Q: What is the target, and where does the binder sit on it?

A: It is the conjugal transfer protein TraD from Candidatus Binataceae, possibly just one domain of it. The site combines an exposed strand edge, a largely nonpolar helical face and a nearby pair of tryptophans.

Q: Here is the target sequence: MSNNANAIQNGNGNGHHSHEQGLRVHHLANLGGLIAIAGLDLEPPDFLLGALLSVAEEARKLRAEQRAQVASIGRKKLDERATGKRAWKSWQRARDLHALTLSTNQVRDIIEALGGHAPESPAHLVLALSQALTEAADEAN

And here is the starting 68-residue minibinder: MIVFEMSKRKKEKVIELIKEVLKGDKSHKKALAELLLEAPSAFFSEDGGEPLIFDSFEEFVEYILRRR

Here is the predicted structure of the unmutated complex.
């Protein structure tokens, strides 16, 4: 009777019994993240495994200097992603009183009020906003 | 969605400038533009990807131009 109640109340992520399993799952998820960063997460599993086996064979032959060169490529990519994650957390905190948040529609309205043309694609709104702002900043008076 | 970081005083000024520009007041366009171009900014895709964040909006624009 009491074991069932404890299992229901504690949840899976915080229980001592699942601690080692949770660490293993987290580790494996991080490795899968590396595969996704490399752009291979949609490959068929048999192809992915074969490619990894080939890479592992070549990696075992590398000298320390060559391994450092390979690691620097990975470090650069990871640093780029870490910058994005810090910015995401900073953005979440900036939802306080010190952030000005503009929705997609508000950005469109501002672009057109500045004399620009607001594109429909959200991906192009940043460039259109920049163009409208740059022109407005360059205006006499 | 775009987020600009700024002091509370600057945010209040920018909001007022936005209101005036949206009403068609051309005399405030330059002041608004200068404040937004220098502000740290973040762009969030509606696709749910990680945000792009830069120390200024001009840096963000340079990033976008290099990718296109």
């Amino acid at each position: 009777m009491s074991n069932n109640a404890n299992a229901i109340q504690n949840g899976n992520g915080n229980g001592h019994h699942s601690h080692e399993q949770g660490l293993r799952v987290h580790h494996l998820a991080n490795l899968g993240g590396l595969i996704a960063i490399a752009g291979l997460d949609l490959e068929p599993p048999d192809f992915l495994l074969g490619a990894l086996l080939s890479v592992a064979e070549e990696a075992r032959k590398l000298r320390a200097e060559q391994r450092a060169q390979v690691a620097s490529i990975g470090r650069k990519k990871l640093d780029e992603r870490a910058t994005g994650k810090r910015a995401w957390k900073s953005w979440q905190r900036a939802r306080d009183l010190h952030a000005l948040t503009l929705s997609t529609n508000q950005v469109r309205d501002i672009i057109e009020a500045l004399g620009g043309h607001a594109p429909e694609s959200p991906a192009h709104l940043v460039l259109a906003l920049s163009q409208a702002l740059t022109e407005a900043a360059d205006e006499a008076n | 969605m775009i987020v600009f970081e700024m002091s509370k005083r600057k945010k209040e000024k920018v909001i007022e400038l936005i209101k005036e520009v949206l009403k068609g007041d051309k005399s405030h366009k330059k002041a608004l533009a200068e404040l937004l171009l220098e502000a740290p900014s973040a762009f969030f895709s509606e696709d749910g990807g990680e945000p792009l964040i830069f120390d200024s909006f001009e840096e963000f624009v340079e990033y976008i131009l290099r990718r296109r």

How do they fit together?

A: The binder's first strand pairs with the target's, with Ile2, Phe4 and Met6 making backbone hydrogen bonds to target Leu102, Leu100 and His98. Its first helix covers target Leu100 and Ile110, its second lies against Leu133 and Ala137, and its third meets Val126 and Ser130. Binder loops reach target Trp88 and Trp91. All structures and outcomes here are computed, and none has been checked by experiment.

Q: With the starting design as the reference, what does K8S+L37S do?

A: It ranks worse. Binder Lys8, in the first helix, rests against target His98, and Leu37, in the second, against target Leu133; the short serines only graze those partners. Binder Lys30 also loses its hydrogen bond to the target Glu139 backbone. Reduced nonpolar contact is a plausible cause, though neither edit is isolated.

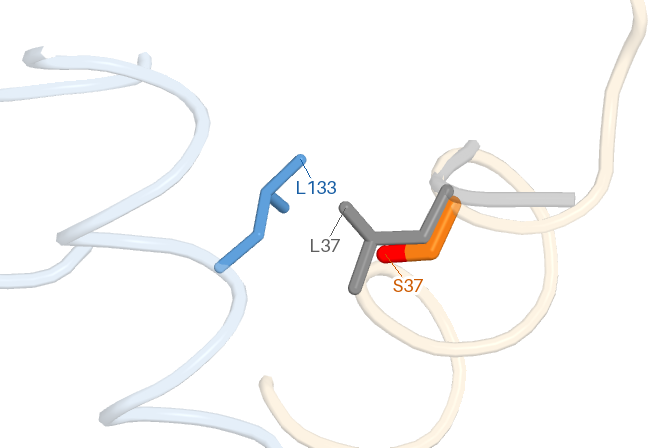
L37S near target Leu133, with the old binder laid onto the new pose; close-ups show old side chains in gray, new ones in orange and target residues in blue. Only one of the repeated predictions is pictured each time, with dashes for its possible hydrogen bonds; only those that persist from model to model count as bonds in the text.

Q: What about A33K+L36T?

A: Predicted affinity is far lower. In the reference, both second-helix residues contact target Leu133, and Ala33 also nestles against Ala136 and Ala137. The variant cannot be placed reliably, so its contacts are unknown. A long, charged lysine and a short, polar threonine both seem poorly suited to that nonpolar patch.

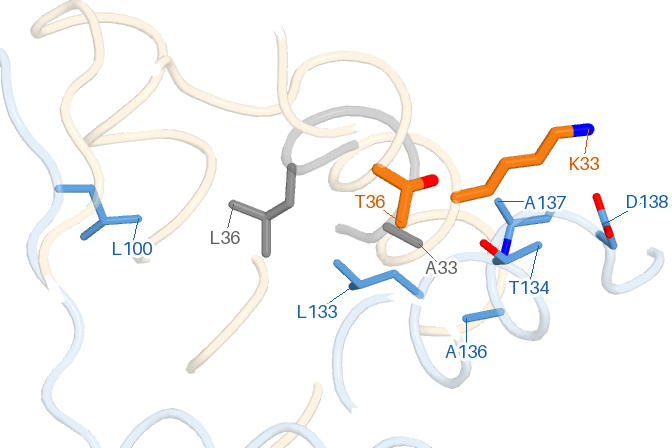
A33K+L36T laid onto the earlier design's pose, near target Leu100, Leu133, Ala136 and Ala137.

Q: And E5Y+E34N?

A: This variant ranks better and becomes the reference. Glu5, on the binder's first strand, only brushes target His98, whereas Tyr5 hydrogen-bonds to target Trp88 and lies against Trp88, Gln92, Leu97 and Ala99. Binder Pro40 also gains contact with target Trp91. Asn34, like the glutamate before it, hardly reaches target Ala137. The contacts point to the tyrosine's broad ring, but both edits are carried forward together.

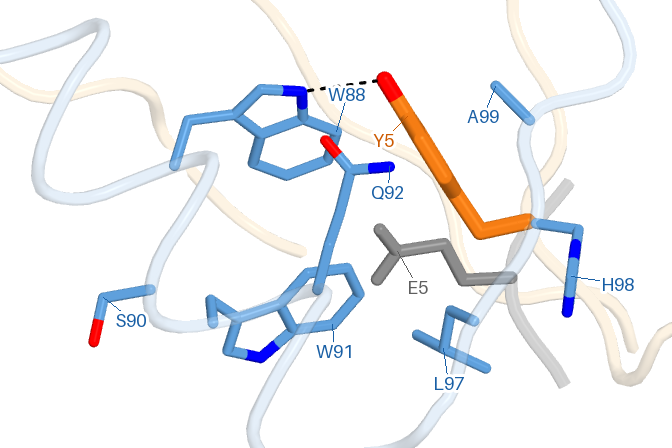
E5Y beside target Trp88, Gln92, Leu97 and Ala99.

Q: How does M1L+I18L compare?

A: It is inferior by the score. Leucine keeps the contact of the binder's terminal Met1 with target Thr101, and that of first-helix Ile18 with target Ile110. Nearby, binder Ile15 loses touch with target Leu100. The different branching at position 18 may disturb the helix's fit, but that is a tentative reading.

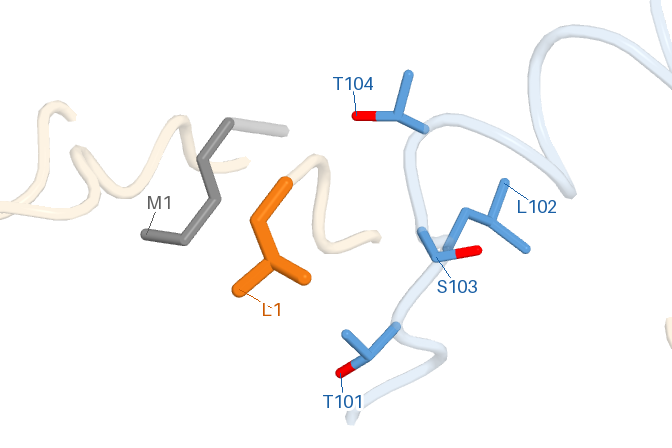
M1L near target Thr101, Leu102, Ser103 and Thr104.

Q: What happens with P51E+I53S?

A: The ranking is essentially unchanged. Loop position 51 has no lasting contact as either residue, and Ser53 gives up the isoleucine's contact with target Trp88. The binder settles differently, with its Tyr5 leaving target Trp88 and Gln92, and its Pro40 leaving Trp91. The contacts don't explain why these losses cost so little.

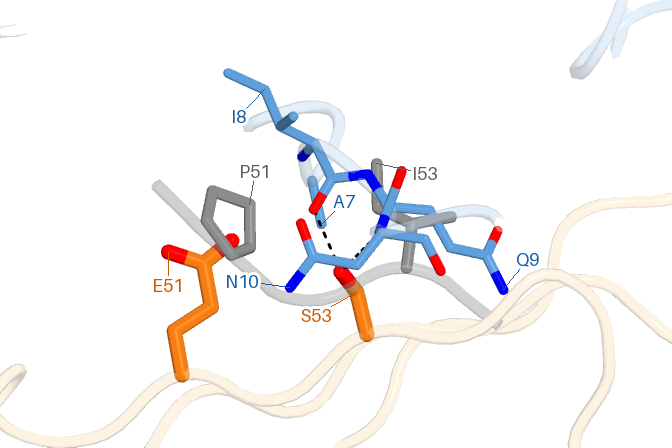
P51E+I53S near target Ala7, Ile8, Gln9 and Asn10, with the old binder laid onto the new pose.

Q: What does Y5M+K30F do?

A: The calculation disfavors it. Met5 reaches the same target residues as the tyrosine, plus His98, but lacks the hydrogen bond to Trp88. In the second helix, Phe30 still touches target Ala137 but loses the lysine's hydrogen bond to the Glu139 backbone. Each edit keeps nonpolar contact while removing a polar one, and either could account for the drop.

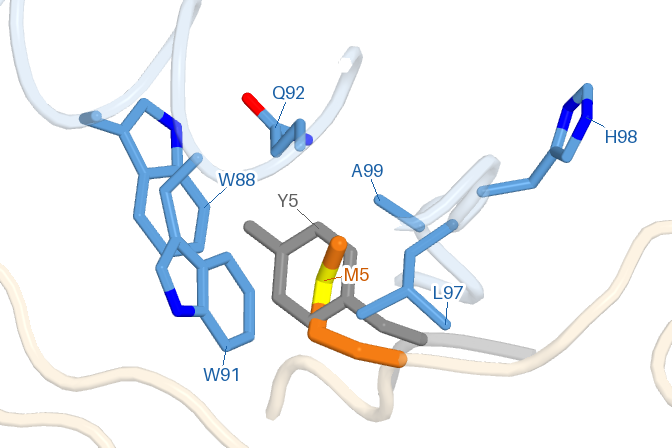
Y5M among target Trp88, Gln92, Leu97, His98 and Ala99.

Q: And G49R+D55Y?

A: Predicted affinity stays about level. Neither original loop residue holds on to the target, nor does Arg49. Tyr55 does reach target Trp88 and Trp91, and binder Pro40 adds a contact with Trp88. Aromatic rings suit tryptophans, yet this added contact brings no clear gain, so the reference stays.

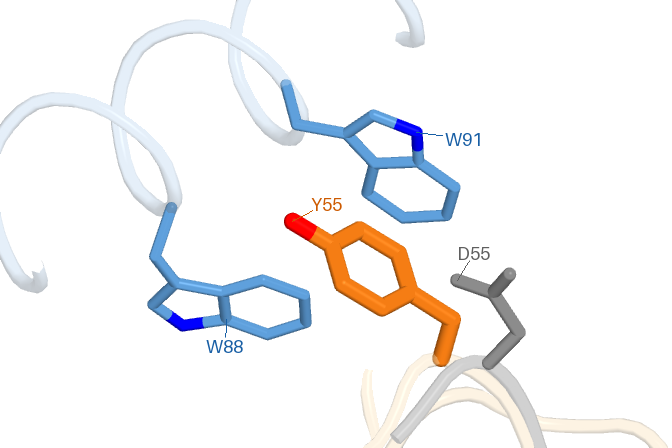
D55Y beside target Trp88 and Trp91, with the old binder laid onto the new pose.

Q: How does V61S+L65F fare?

A: It ranks about the same. In the third helix, Ser61 replaces the valine's nonpolar contact with target Ser130 by a hydrogen bond, while Phe65 loses the leucine's contact with target Leu127. A polar partner may make serine acceptable here, although the two edits could also offset each other.

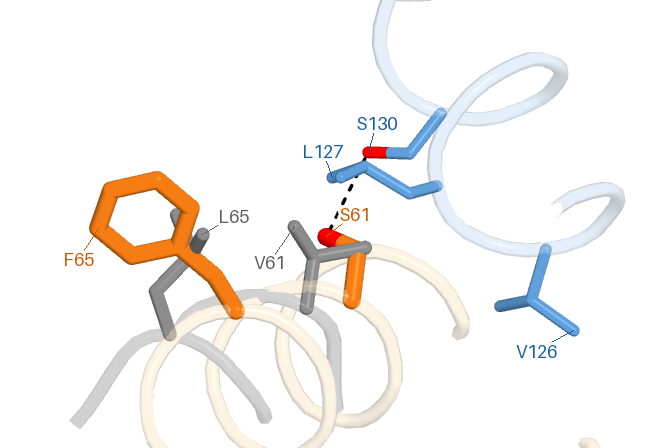
V61S+L65F near target Val126, Leu127 and Ser130.

Q: What about A33V+I53Y?

A: This pair is expected to reduce affinity sharply. Val33 keeps target Leu133 and Ala137 but loses Ala136, and Tyr53 lacks the isoleucine's contact with target Trp88. Elsewhere, binder Ile2, Lys30 and Phe57 lose target Val107, Ala137 and Val126, respectively. Since the Ser53 variant also loses Trp88 without penalty, crowding by the branched valine is the likelier explanation, though tyrosine's bulk may contribute.

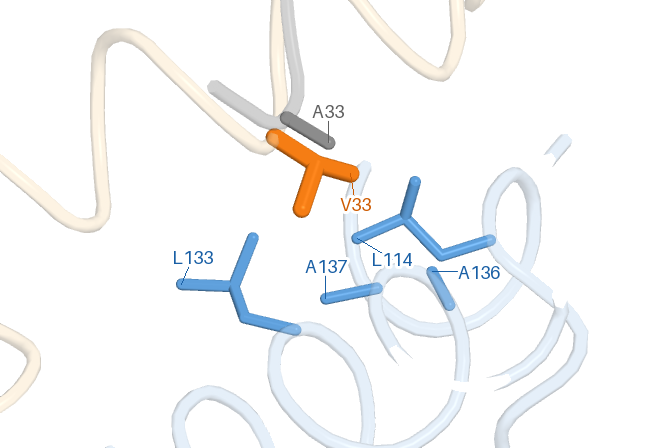
A33V near target Leu114, Leu133, Ala136 and Ala137, with the old binder laid onto the new pose.

Q: What comes of M1G+A42S?

A: It is superior by the score and replaces the reference, adding these edits to E5Y+E34N. Gly1 gives up the methionine's contact with target Thr101 and only skims Leu102, Ser103 and Thr104. Ser42, on the binder's second strand, loses the alanine's contact with target Trp88. The contacts offer no clear reason for the gain, and neither edit can be credited alone.

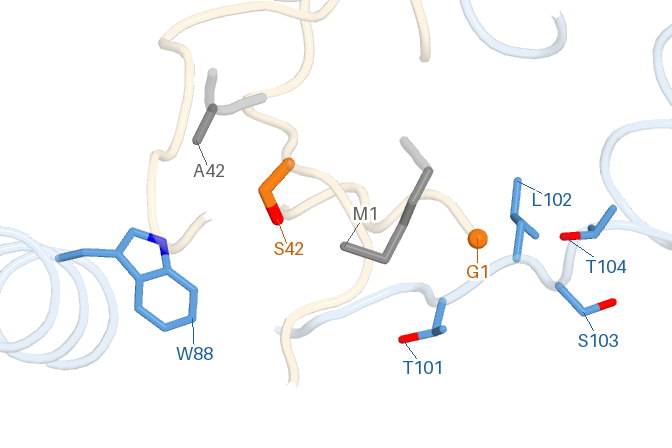
M1G+A42S with target Trp88, Thr101, Leu102, Ser103 and Thr104.

Q: And A31E+S56T?

A: The calculation shows no real preference. Position 31 in the second helix and position 56 in a loop stay clear of the target before and after, which probably explains why the added charge and methyl group matter little.

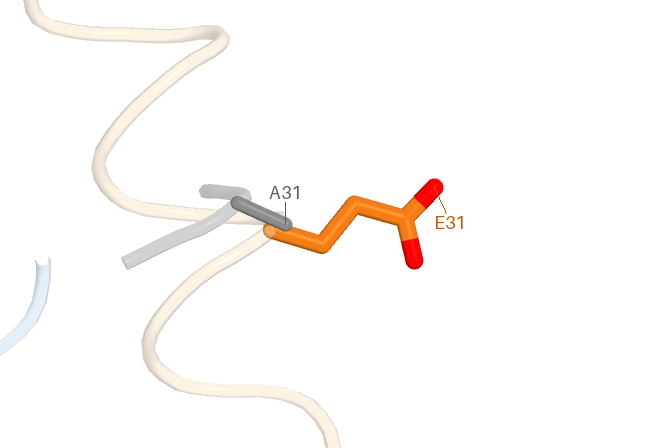
A31E, with no target residue close enough to be drawn.

Q: What does K8L+K29F do?

A: It ranks level with the reference. Leu8 preserves the contact with target His98. Second-helix Phe29 still lies against target Leu114, but loses the lysine's hydrogen bond to that residue's backbone and its salt bridge to Glu139. Binder Val21 also parts from target Ala113. Those polar bonds seem dispensable, at least in this combination.

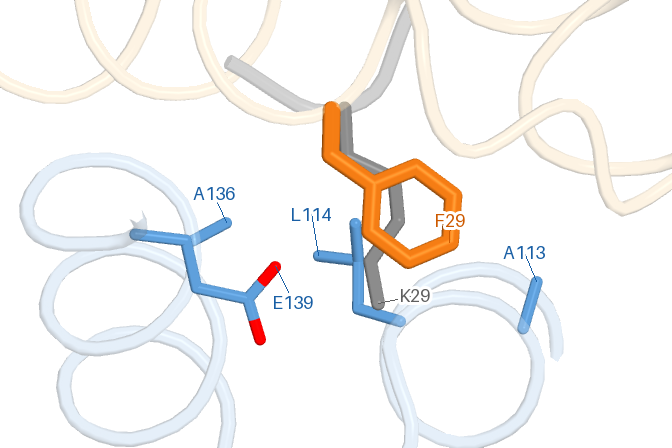
K29F near target Ala113, Leu114, Ala136 and Glu139.

Q: How about A33G+P51E?

A: Little change in affinity is expected. Gly33 only grazes target Leu133 and Ala137, where alanine sits snugly. Glu51, unlike the proline, reaches target Arg81 and forms a salt bridge, which might offset a small loss. Set beside the lysine and valine variants, this suggests that position 33 accepts shrinking more readily than enlarging.

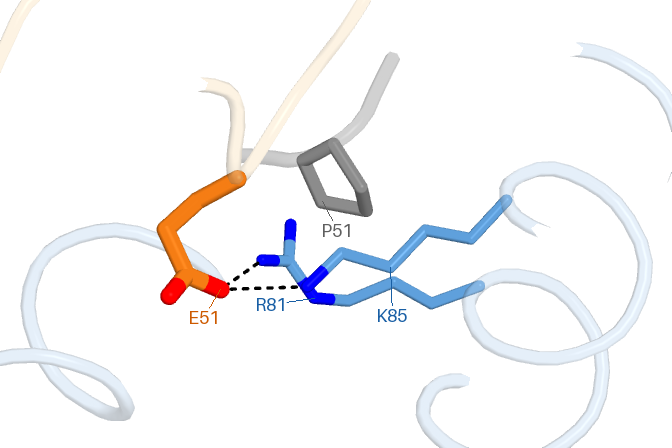
P51E near target Arg81 and Lys85.

Q: What happens with F4Y+Y5L?

A: Predicted affinity is lower. Tyr4 keeps the phenylalanine's backbone bond to target Leu100 and its contact with Leu102. Leu5 retains target Trp88 and Ala99 but no longer reaches Gln92 or Leu97. The binder repositions, and its Phe57, Phe60 and Val61 lose target Leu133, Val126 and Ser130, respectively. Both the reduced coverage at position 5 and a hydroxyl in nonpolar surroundings at position 4 could be responsible.

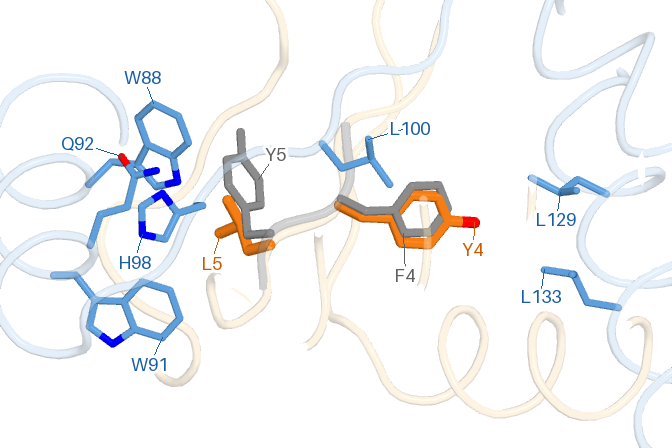
F4Y+Y5L near target Trp88, Gln92, Leu100, Leu129 and Leu133.

Q: And L37M+P51V?

A: The two designs are comparable by the score. Met37 maintains the contact with target Leu133, while Val51 stays away from the target, as proline does. Binder Gly1 gains a backbone hydrogen bond to target Thr104. Unlike the earlier serine, methionine seems long and nonpolar enough to stand in for leucine.

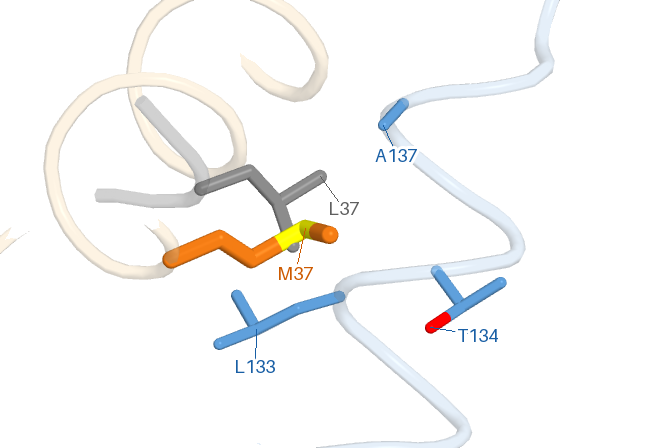
L37M near target Leu133, Thr134 and Ala137.

Q: What about L22E+E50D?

A: The ranking hardly moves. First-helix Leu22 lies against target Asp109 and Ile110, whereas Glu22 brings a like charge close to Asp109. In the loop, Glu50 only brushes target Arg81, but Asp50 makes a backbone hydrogen bond to it and contacts Lys85. Binder Arg67 also meets target Gly39. These gains may balance the repulsion.

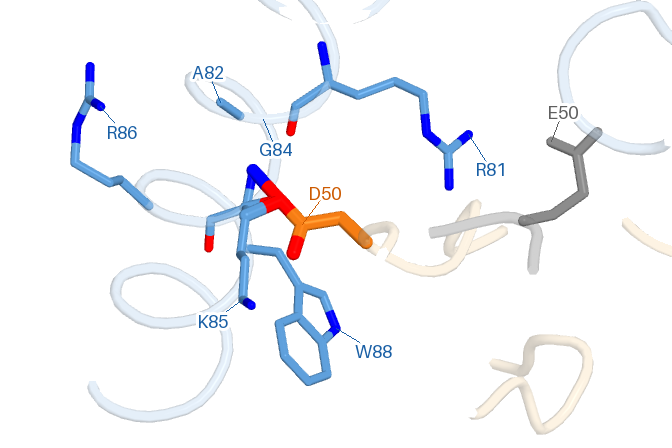
E50D near target Arg81, Lys85 and Trp88, with the old binder laid onto the new pose.

Q: How does K8A+L36Q compare?

A: It is strongly disfavored by the calculation. Ala8 still touches target His98, but Gln36 loses the leucine's hold on target Leu133. The binder moves, and its Phe57 leaves target Val126, Leu129 and Leu133, although its Ile2 and Leu32 pick up target Leu125 and Leu133, respectively. Both variants with a polar residue at position 36 drop steeply, suggesting that the leucine supports this nonpolar cluster.

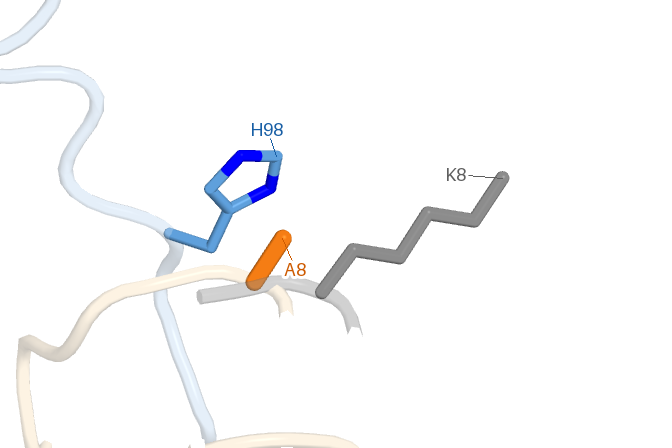
K8A beside target His98, with the old binder laid onto the new pose.

Q: Which design comes out best overall?

A: The one carrying M1G+E5Y+E34N+A42S, which ranks better than the start and has a confidently predicted interface.

Its sequence is: GIVFYMSKRKKEKVIELIKEVLKGDKSHKKALANLLLEAPSSFFSEDGGEPLIFDSFEEFVEYILRRR

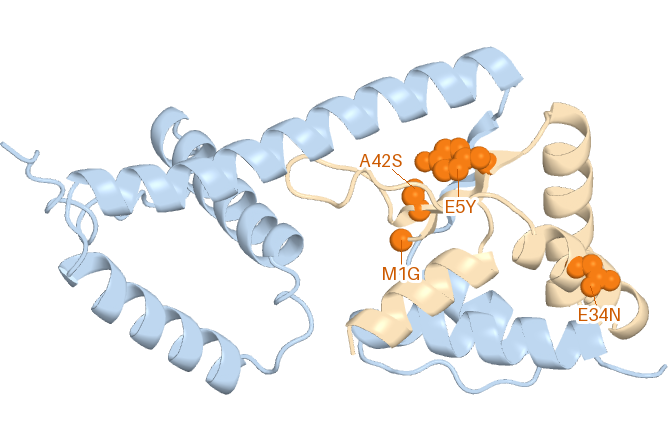
The final complex, with the target in pale blue, the binder in pale orange and side chains that differ from the start as orange spheres.

Q: What does this target want from a binder?

A: The predictions favor a strand that pairs with target His98 to Leu102, carrying nonpolar Ile2 and Phe4, and a tyrosine at binder position 5 spanning target Trp88, Gln92, Leu97 and Ala99. Around target Leu133, they favor a small residue at binder position 33, leucine at 36 and leucine or methionine at 37, with Phe57 covering target Val126 and Leu129 as well. Binder Ile15 and Ile18 supply nonpolar contact with target Leu100 and Ile110.

The calculations argue against enlarging position 33, making 36 or 37 polar, or replacing Tyr5 with methionine or leucine, though each lesson rests on paired edits. Extra loop contacts with target Arg81 or the tryptophans bring no clear predicted gain, so preserving the paired strand and the close nonpolar fit around target Leu133 appears to matter more.